A nanobody on the helical surface of tetratricopeptide repeat protein 9A

The target is tetratricopeptide repeat protein 9A from Percomorphaceae; the chain shown may be only one domain of it. The binder is a nanobody of 113 residues. Numbering is sequential along each chain.

Target sequence: MTIACLLQSELVNYERVKEYCLKVLSHQRDHFKAMYRAGIAFYHLGDYDCALRYLRDAKNREPSDTNVLRYIQLTEMKMIKSGQRDREMGKETQG
Starting nanobody: DVQLQASGGGSVQAGGSLRLSCVASQNILNIYPMGWYRQVPGSQRERVALINRFGSNVAGSVEGRFTISRDNAKNSIYLQMNNLKPEDSAVYYCRALSSGEYWGQGTQVTVSS

Computed backbone of the complex, before any changes:
């Protein structure tokens, strides 16, 4: 189970998920599942600003959805941690 | 919607300090991550500092020189800018990270050598 779940996660093409969800939203801007899945795709692609934007739209639609709330928290944590890591890498590269 | 007012810019000699302030019209600091951005003409805006409920960070180019902080009672965030360099010259903006864009009015920082 755990190994199979990790393999499935690694096989997900989040760029394609993002493109599909954005197309759905261009026609149905209030579509909860598309908002939520777009947010997840942006999160896994490392675009935490966009991830948070779509996840908060999903939260406005379904305020008590525990998966949305969990991903918002994960995204906000990653925004802080990834910024610290990127600065360390950039400093070493320049230096 | 939410209005953001940035202030505190000005002219300073290299090595000097400035403190920027951003006041929100509503109590949003506990709801949205907040950031400071800067833009030099002809370039994209770049984030120089971010703060949210889990912590804060600054861009590597300003690490050790810039500090972001917040005061929830005043609905304000601050950017303390020390040891300023000519390359820090830019228009500085504050932003709330939300489903919409919450940009503050820019404030010009000019650092002369």
């Amino acid at each position: 189970m755990t190994i199979a779940c990790l393999l499935q996660s690694e096989l997900v093409n989040y760029e394609r998920v993002k493109e599909y969800c954005l197309k759905v939203l261009s026609h149905q801007r209030d579509h909860f599942k598309a908002m939520y899945r777009a947010g997840i795709a942006f999160y896994h692609l490392g675009d935490y600003d966009c991830a948070l934007r779509y996840l908060r739209d999903a939260k406005n639609r379904e305020p008590s959805d525990t998966n949305v709330l969990r991903y918002i928290q994960l995204t906000e944590m990653k925004m802080i941690k990834s910024g610290q890591r990127d600065r360390e890498m950039g400093k070493e590269t320049q230096g | 919607d939410v209005q953001l007012q940035a202030s505190g810019g000005g002219s300073v000699q290299a090595g000097g300090s400035l403190r920027l302030s951003c006041v929100a019209s509503q109590n949003i600091l506990n709801i949205y991550p907040m950031g400071w951005y800067r833009q030099v003409p002809g370039s994209q805006r770049e984030r120089v500092a971010l703060i949210n409920r889990f912590g804060s960070n600054v861009a590597g180019s300003v690490e050790g020189r810039f500090t972001i902080s917040r005061d929830n009672a005043k609905n304000s965030i601050y950017l303390q800018m020390n040891n300023l360099k000519p390359e820090d010259s830019a228009v500085y903006y504050c932003r709330a990270l939300s489903s919409g864009e919450y940009w503050g009015q820019g404030t010009q920082v000019t650092v002369s050598s």

The structures and binding effects described here are plausible, but all of them are computed, none measured.

In the starting model, the nanobody sits on helical parts of the target. Its CDR2 does much of the work. F54 lies against the target's Q73, E76 and M77, while L50 rests on M79 and I80. The side chain of N52 hydrogen-bonds to the backbone of E76, and that of N57 to the backbone of M79 and I80. The backbones of S56 and V58 bond to the target's Q84 and R87. Three salt bridges surround this core: binder R53 with target E76, binder E63 with target R87, and binder R47 with target D49. From CDR1, Y32 touches the target's R56, P33 touches L52 and E76, and the backbone of I31 bonds to R56. From CDR3, L97 covers the target's L52 and M79, and R95 lies near R53, a residue of like charge. This design is the first incumbent, and each round edits the incumbent of the moment.

Round one makes the edits I31V in CDR1 and L50E in CDR2. The I31V, L50E variant is predicted to lose a great deal of affinity for the target. The model no longer places the binder reliably. L50 rested on the target's M79 and I80, and a likely reason is that glutamate brings a negative charge to that greasy contact. I31V is a milder change, but the pair was not separated. The incumbent stays.

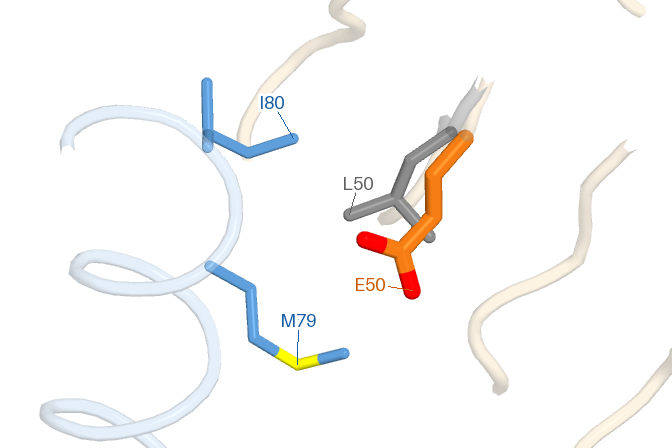
Close-up of L50E laid onto the earlier design's pose, with the old side chain in gray, the new one in orange and the target's M79 and I80 in blue. In every panel, a dashed line is a polar contact in that particular model; some don't hold up in repeat predictions, and the text doesn't count them.

Round two pairs F54E in CDR2 with L97M in CDR3. Seemingly, the variant's predicted affinity for the target is far lower than the incumbent's, and no dependable placement emerges. F54 lay against the target's Q73, E76 and M77. Glutamate gives up the aromatic ring and probably meets repulsion from E76, which is also negative. L97M keeps a hydrophobic side chain, though its share of the loss is unknown. The incumbent stays.

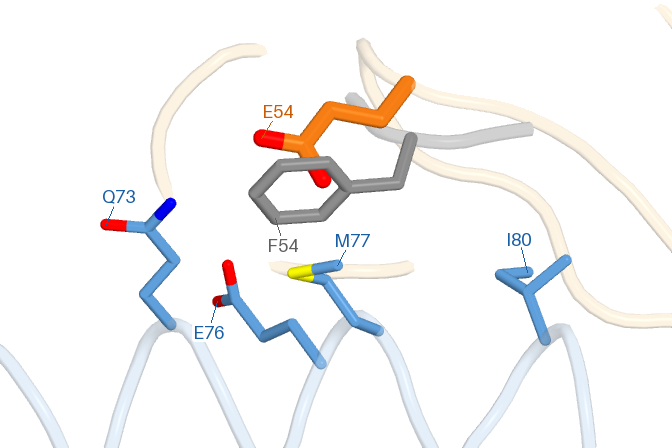
Close-up of F54E laid onto the earlier design's pose, with the target's Q73, E76, M77 and I80.

Round three combines Y32S in CDR1, L50Y in CDR2 and R95D in CDR3. Together they are likely, by prediction, strongly detrimental to binding the target relative to the incumbent. The binding pose becomes unreliable. An aspartate near the target's R53 might look attractive on paper, since R95 shares that residue's charge. Any such benefit does not rescue the trio, perhaps because serine lacks the ring that Y32 set against the target's R56. The incumbent stays.

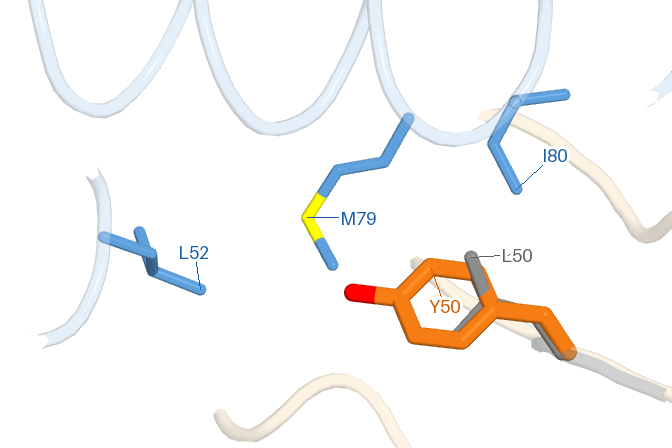
Close-up of L50Y laid onto the earlier design's pose, with the target's L52, M79 and I80.

Round four brings I31Y in CDR1, N52H in CDR2 and R95W in CDR3. The variant is predicted to lose much of its affinity for the target, again without a trustworthy pose. N52 bonded to the backbone of the target's E76 and touched I80; the bulkier histidine may not fit that role. I31 made its bond to R56 through its backbone, so tyrosine need not have removed it directly. The three effects cannot be told apart, and the incumbent stays.

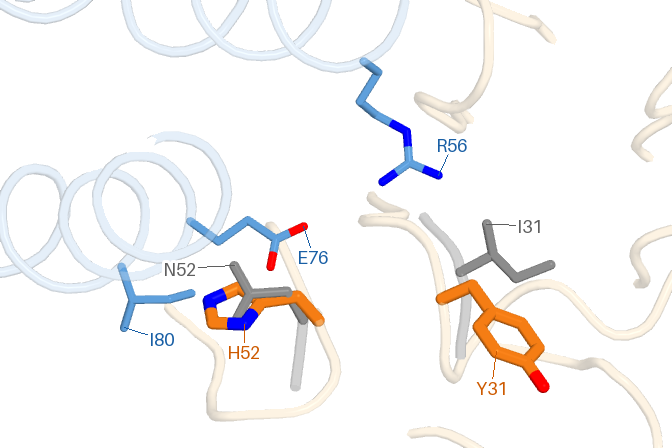
Close-up of N52H and I31Y laid onto the earlier design's pose, with the target's R56, E76 and I80.

Round five makes two neighboring CDR2 edits, F54Y and G55E. Seemingly, the variant's modelled affinity is far lower than the incumbent's, and the complex has no settled arrangement. Tyrosine keeps the ring of F54 but adds a polar hydroxyl where the target offers Q73, E76 and M77. G55 only grazed the target's I80, and glutamate adds both bulk and charge there, which is a plausible source of trouble. The incumbent stays.

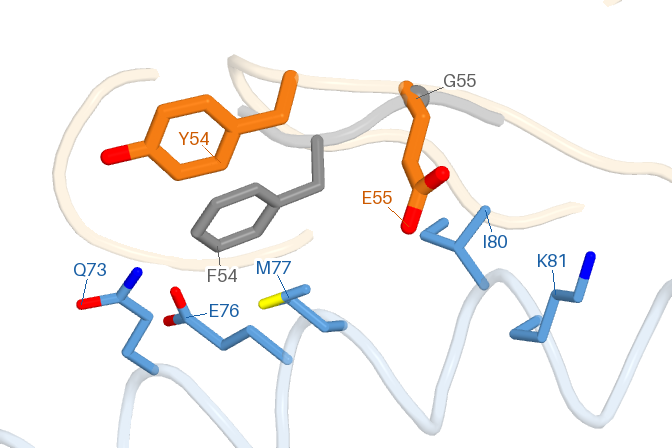
Close-up of F54Y and G55E laid onto the earlier design's pose, with the target's Q73, E76, M77, I80 and K81.

Round six trims two side chains, with V58A in CDR2 and S99G in CDR3. The pair is likely, in the model's estimate, highly detrimental to binding relative to the incumbent. The contacts do not explain this well. V58 bonded to the target's R87 through its backbone, which alanine also has, and S99 had no lasting contact. Added flexibility from glycine is one possibility. The incumbent stays.

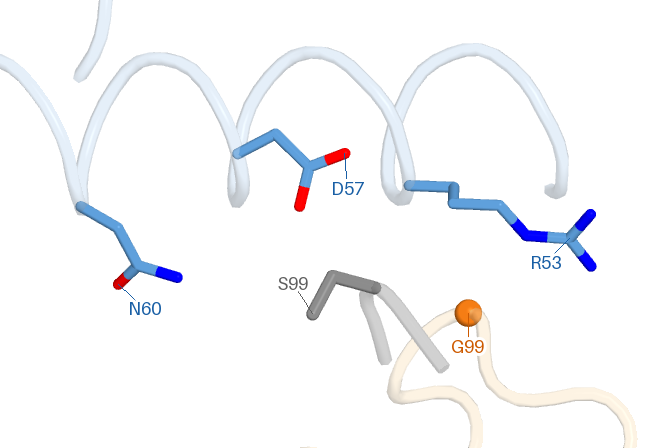
Close-up of S99G laid onto the earlier design's pose, with the target's R53, D57 and N60.

Round seven tries Y32W in CDR1 with L50K in CDR2. The variant is predicted to lose affinity for the target by a wide margin, and its pose cannot be trusted. Lysine puts a positive charge where L50 met the target's M79 and I80, a poor match for a hydrophobic contact. Tryptophan keeps an aromatic group near R56 but is larger than tyrosine, so it may contribute too. The incumbent stays.

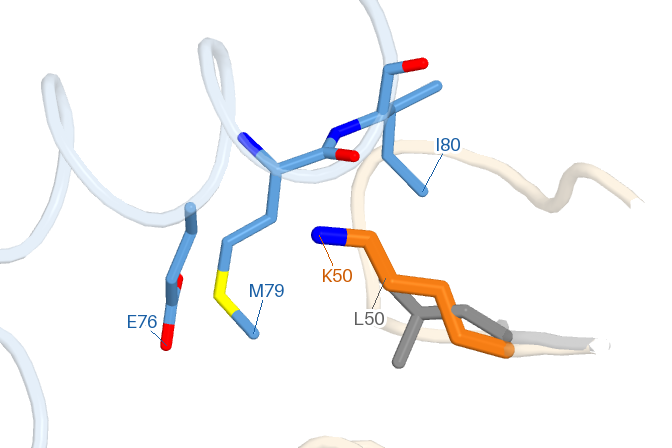
Close-up of L50K laid onto the earlier design's pose, with the target's E76, M79 and I80.

Round eight pairs F54L with G55I, both in CDR2. Seemingly, the variant's computed affinity is much lower than the incumbent's, with no convincing placement. Leucine is still hydrophobic but lacks the flat ring that F54 laid against the target's Q73, E76 and M77. Isoleucine also adds bulk where glycine had only brushed I80. Either could be responsible, and the incumbent stays.

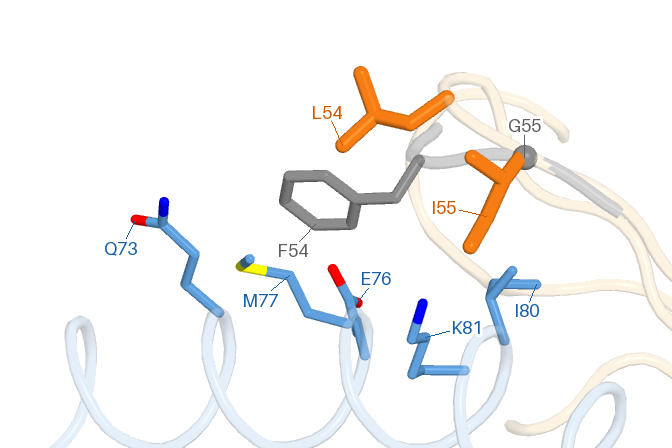
Close-up of F54L and G55I laid onto the earlier design's pose, with the target's Q73, E76, M77, I80 and K81.

Round nine combines L50M in CDR2 with R95Q and S99Y in CDR3. The trio is likely, by prediction, detrimental to binding relative to the incumbent, though the drop is smaller than in the earlier rounds. The pose is still unreliable. Methionine is a close hydrophobic stand-in for leucine beside the target's M79 and I80, and glutamine removes a like charge near R53. The old contacts therefore do not account for the loss. The incumbent stays.

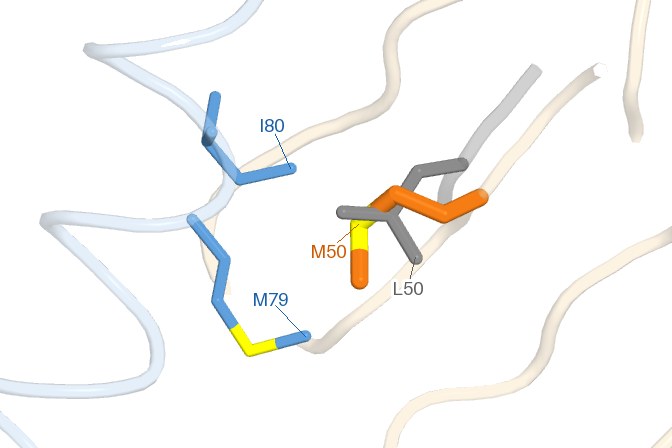
Close-up of L50M, with the target's M79 and I80.

Round ten makes P33V in CDR1, S56D in CDR2 and L97I in CDR3. The variant is predicted to gain affinity for the target, and it becomes the new incumbent. V33 now meets the target's M79, and I97 keeps L52 but leaves M79. Y32 reaches L52, and R95 forms a salt bridge with D49. There are costs: D56 only skims I80 without the old backbone bond to Q84, I31 loses its bond to R56, R47 loses D49, and L50 retreats from M79. The gains may outweigh these losses, but no single edit can claim the credit.

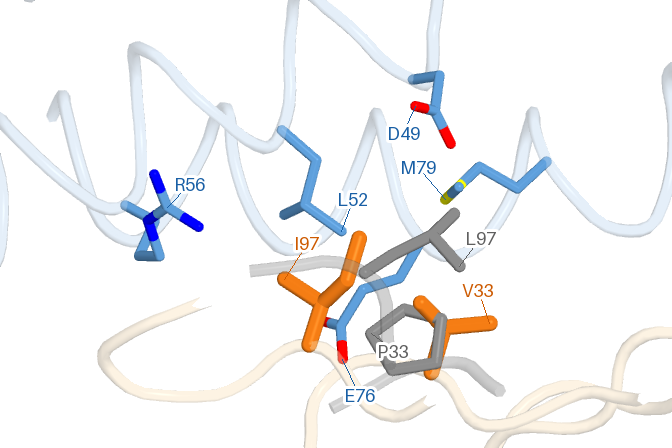
Close-up of L97I and P33V, with the target's D49, L52, R56, E76 and M79.

Round eleven edits the new incumbent with F54Y in CDR2 and S98W in CDR3. Seemingly, the variant's predicted affinity is far lower than the incumbent's, and the model finds no firm pose. F54 still lay against the target's Q73, E76 and M77, where an added hydroxyl may be unwelcome. S98 made only glancing contact with R56, and tryptophan is much larger, so crowding is equally possible. The incumbent stays.

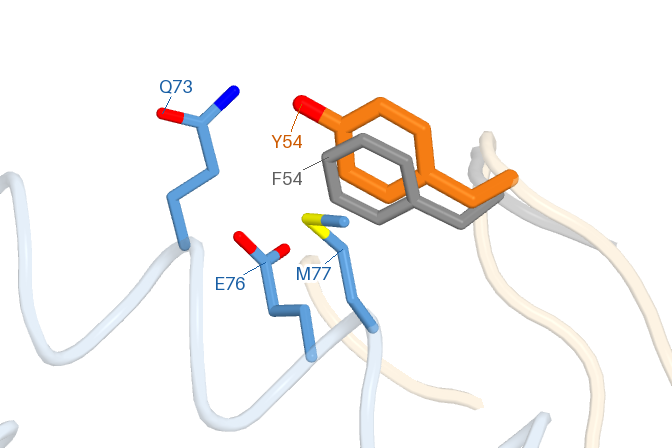
Close-up of F54Y laid onto the earlier design's pose, with the target's Q73, E76 and M77.

Round twelve brings Y32Q in CDR1 with R95T and S99Y in CDR3. The trio is likely, in the computed ranking, severely detrimental to binding relative to the incumbent. In the incumbent, Y32 touches the target's L52, R56, I72 and E76 and hydrogen-bonds to K59, while R95 pairs with D49. Glutamine has no ring and threonine no charge, so both contacts probably suffer. S99 bonded to N60 through its backbone, and tyrosine's effect there is unclear. The incumbent stays.

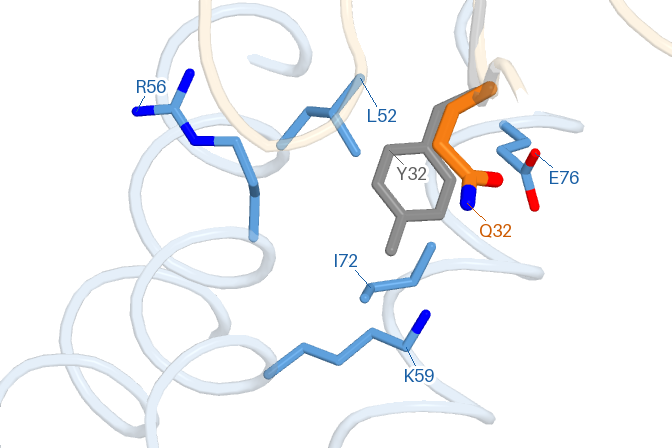
Close-up of Y32Q laid onto the earlier design's pose, with the target's L52, R56, K59, I72 and E76.

Round thirteen combines Y32G in CDR1 with L50D in CDR2. The variant is predicted to lose a large amount of affinity for the target, and the binder shifts to a different pose. D50 gains a salt bridge and a backbone hydrogen bond with the target's R53, but G32 makes no lasting contact. One new charged pair apparently does not repay the loss of tyrosine's broad contact. The incumbent stays.

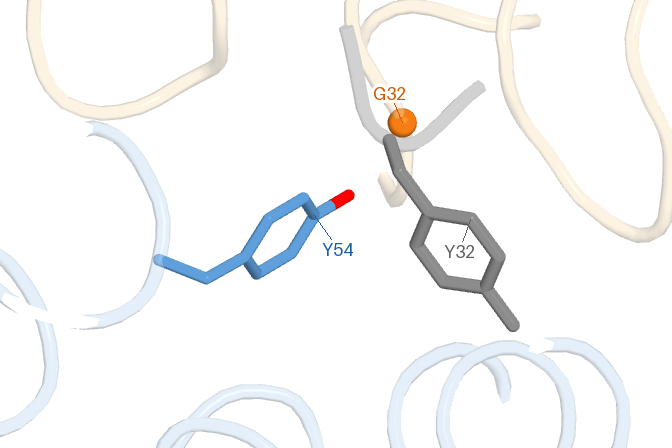
Close-up of Y32G, with the old binder laid onto the new pose and the target's Y54 shown.

Round fourteen makes V33I in CDR1 with L50W and F54L in CDR2. Seemingly, the variant's modelled affinity is far lower than the incumbent's, and its pose is not dependable. All three replacements are hydrophobic, so greasiness alone does not seem to be enough. Leucine lacks the ring F54 held against the target's Q73, E76 and M77, and tryptophan is much bulkier than L50, which only skimmed M79 and I80. The incumbent stays.

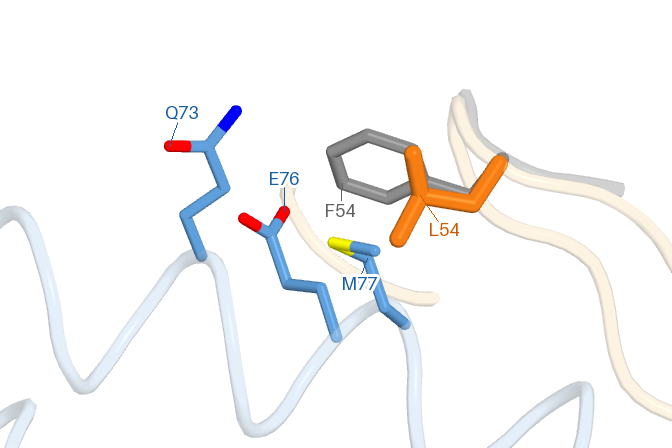
Close-up of F54L laid onto the earlier design's pose, with the target's Q73, E76 and M77.

Round fifteen pairs D56N in CDR2 with R95K in CDR3. The pair is likely, by prediction, beneficial for binding the target relative to the incumbent, and the variant takes over as incumbent. The backbone of N56 bonds to the target's Q84, where D56 had only grazed I80. K95 gives up the salt bridge to D49 and has no lasting contact, but R47 pairs with D49 instead, and E101 forms a salt bridge with R56. These gains plausibly explain the result, without showing which edit matters more.

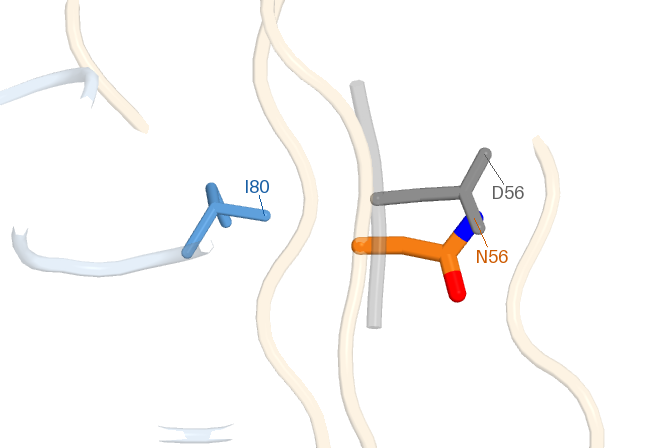
Close-up of D56N, with the target's I80.

Round sixteen tries Y32L in CDR1 with V58I in CDR2. The variant is predicted to lose affinity for the target, and by a large amount, with no reliable pose. Y32 touched the target's L52, R56, I72 and E76. Leucine can suit the greasy members of that group but offers no aromatic ring to the rest. V58 only grazed R87, so its contact says little about the effect of isoleucine. The incumbent stays.

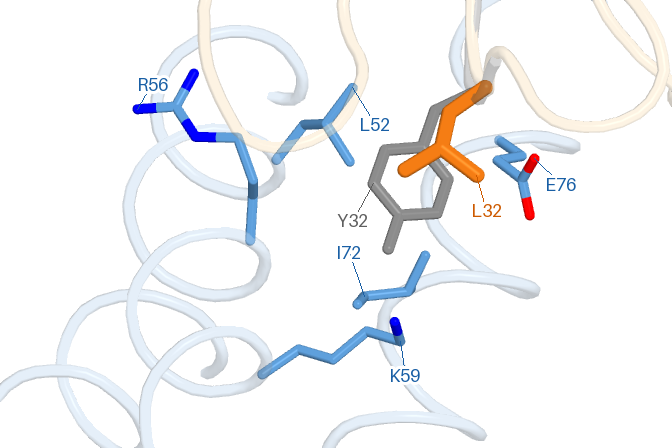
Close-up of Y32L laid onto the earlier design's pose, with the target's L52, R56, K59, I72 and E76.

Round seventeen makes F54Y and N56S, both in CDR2. Seemingly, the variant's computed affinity is far lower than the incumbent's, and the placement is lost. Serine held position 56 in the starting design and made the same backbone bond to the target's Q84, so that edit looks the less obvious culprit. The hydroxyl added beside Q73, E76 and M77 is a reasonable suspect, though the pair was not separated. The incumbent stays.

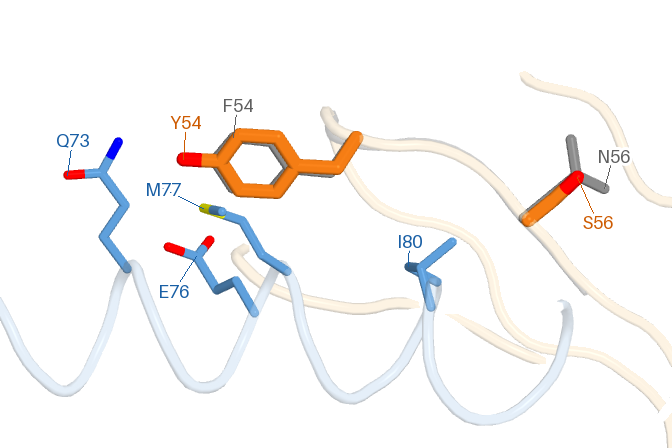
Close-up of F54Y and N56S laid onto the earlier design's pose, with the target's Q73, E76, M77 and I80.

The best design is therefore the one from round fifteen, which carries P33V, S56N, R95K and L97I relative to the start. It is predicted to bind far better than the starting nanobody, and its modelled interface is moderately confident.

Best design: DVQLQASGGGSVQAGGSLRLSCVASQNILNIYVMGWYRQVPGSQRERVALINRFGNNVAGSVEGRFTISRDNAKNSIYLQMNNLKPEDSAVYYCKAISSGEYWGQGTQVTVSS

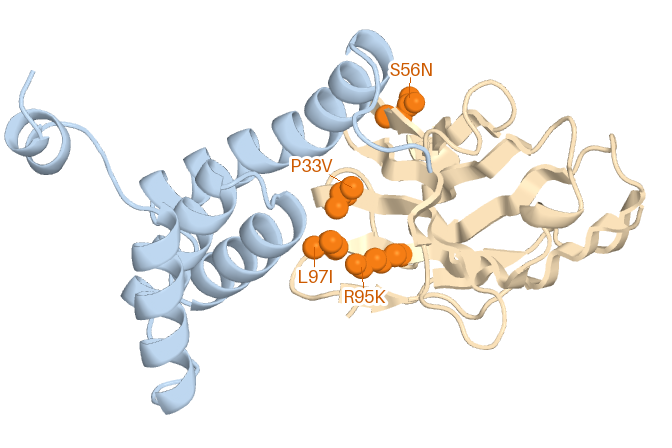
The whole final complex, with the target in pale blue, the binder in pale orange and the side chains that differ from the start as orange spheres.

The predictions favor a binder that lays aromatic rings on this helical surface and surrounds them with well-matched polar and charged contacts. F54 is best left as phenylalanine, facing the target's Q73, E76 and M77: every variant with glutamate, leucine or tyrosine there fell sharply. Y32 is best kept as tyrosine, against L52, R56, I72 and E76, since serine, tryptophan, glutamine, glycine and leucine all appeared in losing variants. All these edits had companions, so the pattern is suggestive rather than proven.

Small hydrophobic residues suit positions 33 and 97, where valine and isoleucine arrived together in a better design. Position 50 is best left as leucine; charged, bulky and even methionine replacements all came with losses, although L50 makes no firm contact in the best model. At position 56, asparagine is favored, with its backbone bonded to the target's Q84. At position 95, lysine came with a gain, while aspartate, tryptophan, glutamine and threonine came with losses.

The charged pairs deserve respect: binder R47 with target D49, binder R53 with target E76, binder E63 with target R87, and binder E101 with target R53 and R56. The side chains of N52 and N57 also hold the target's backbone. Of these residues only N52 was edited, so the value of the others is inferred from their contacts. The predictions advise against putting charge on the greasy patch at M79 and I80, adding bulk at G55, or trading away the ring of Y32 for a single new salt bridge.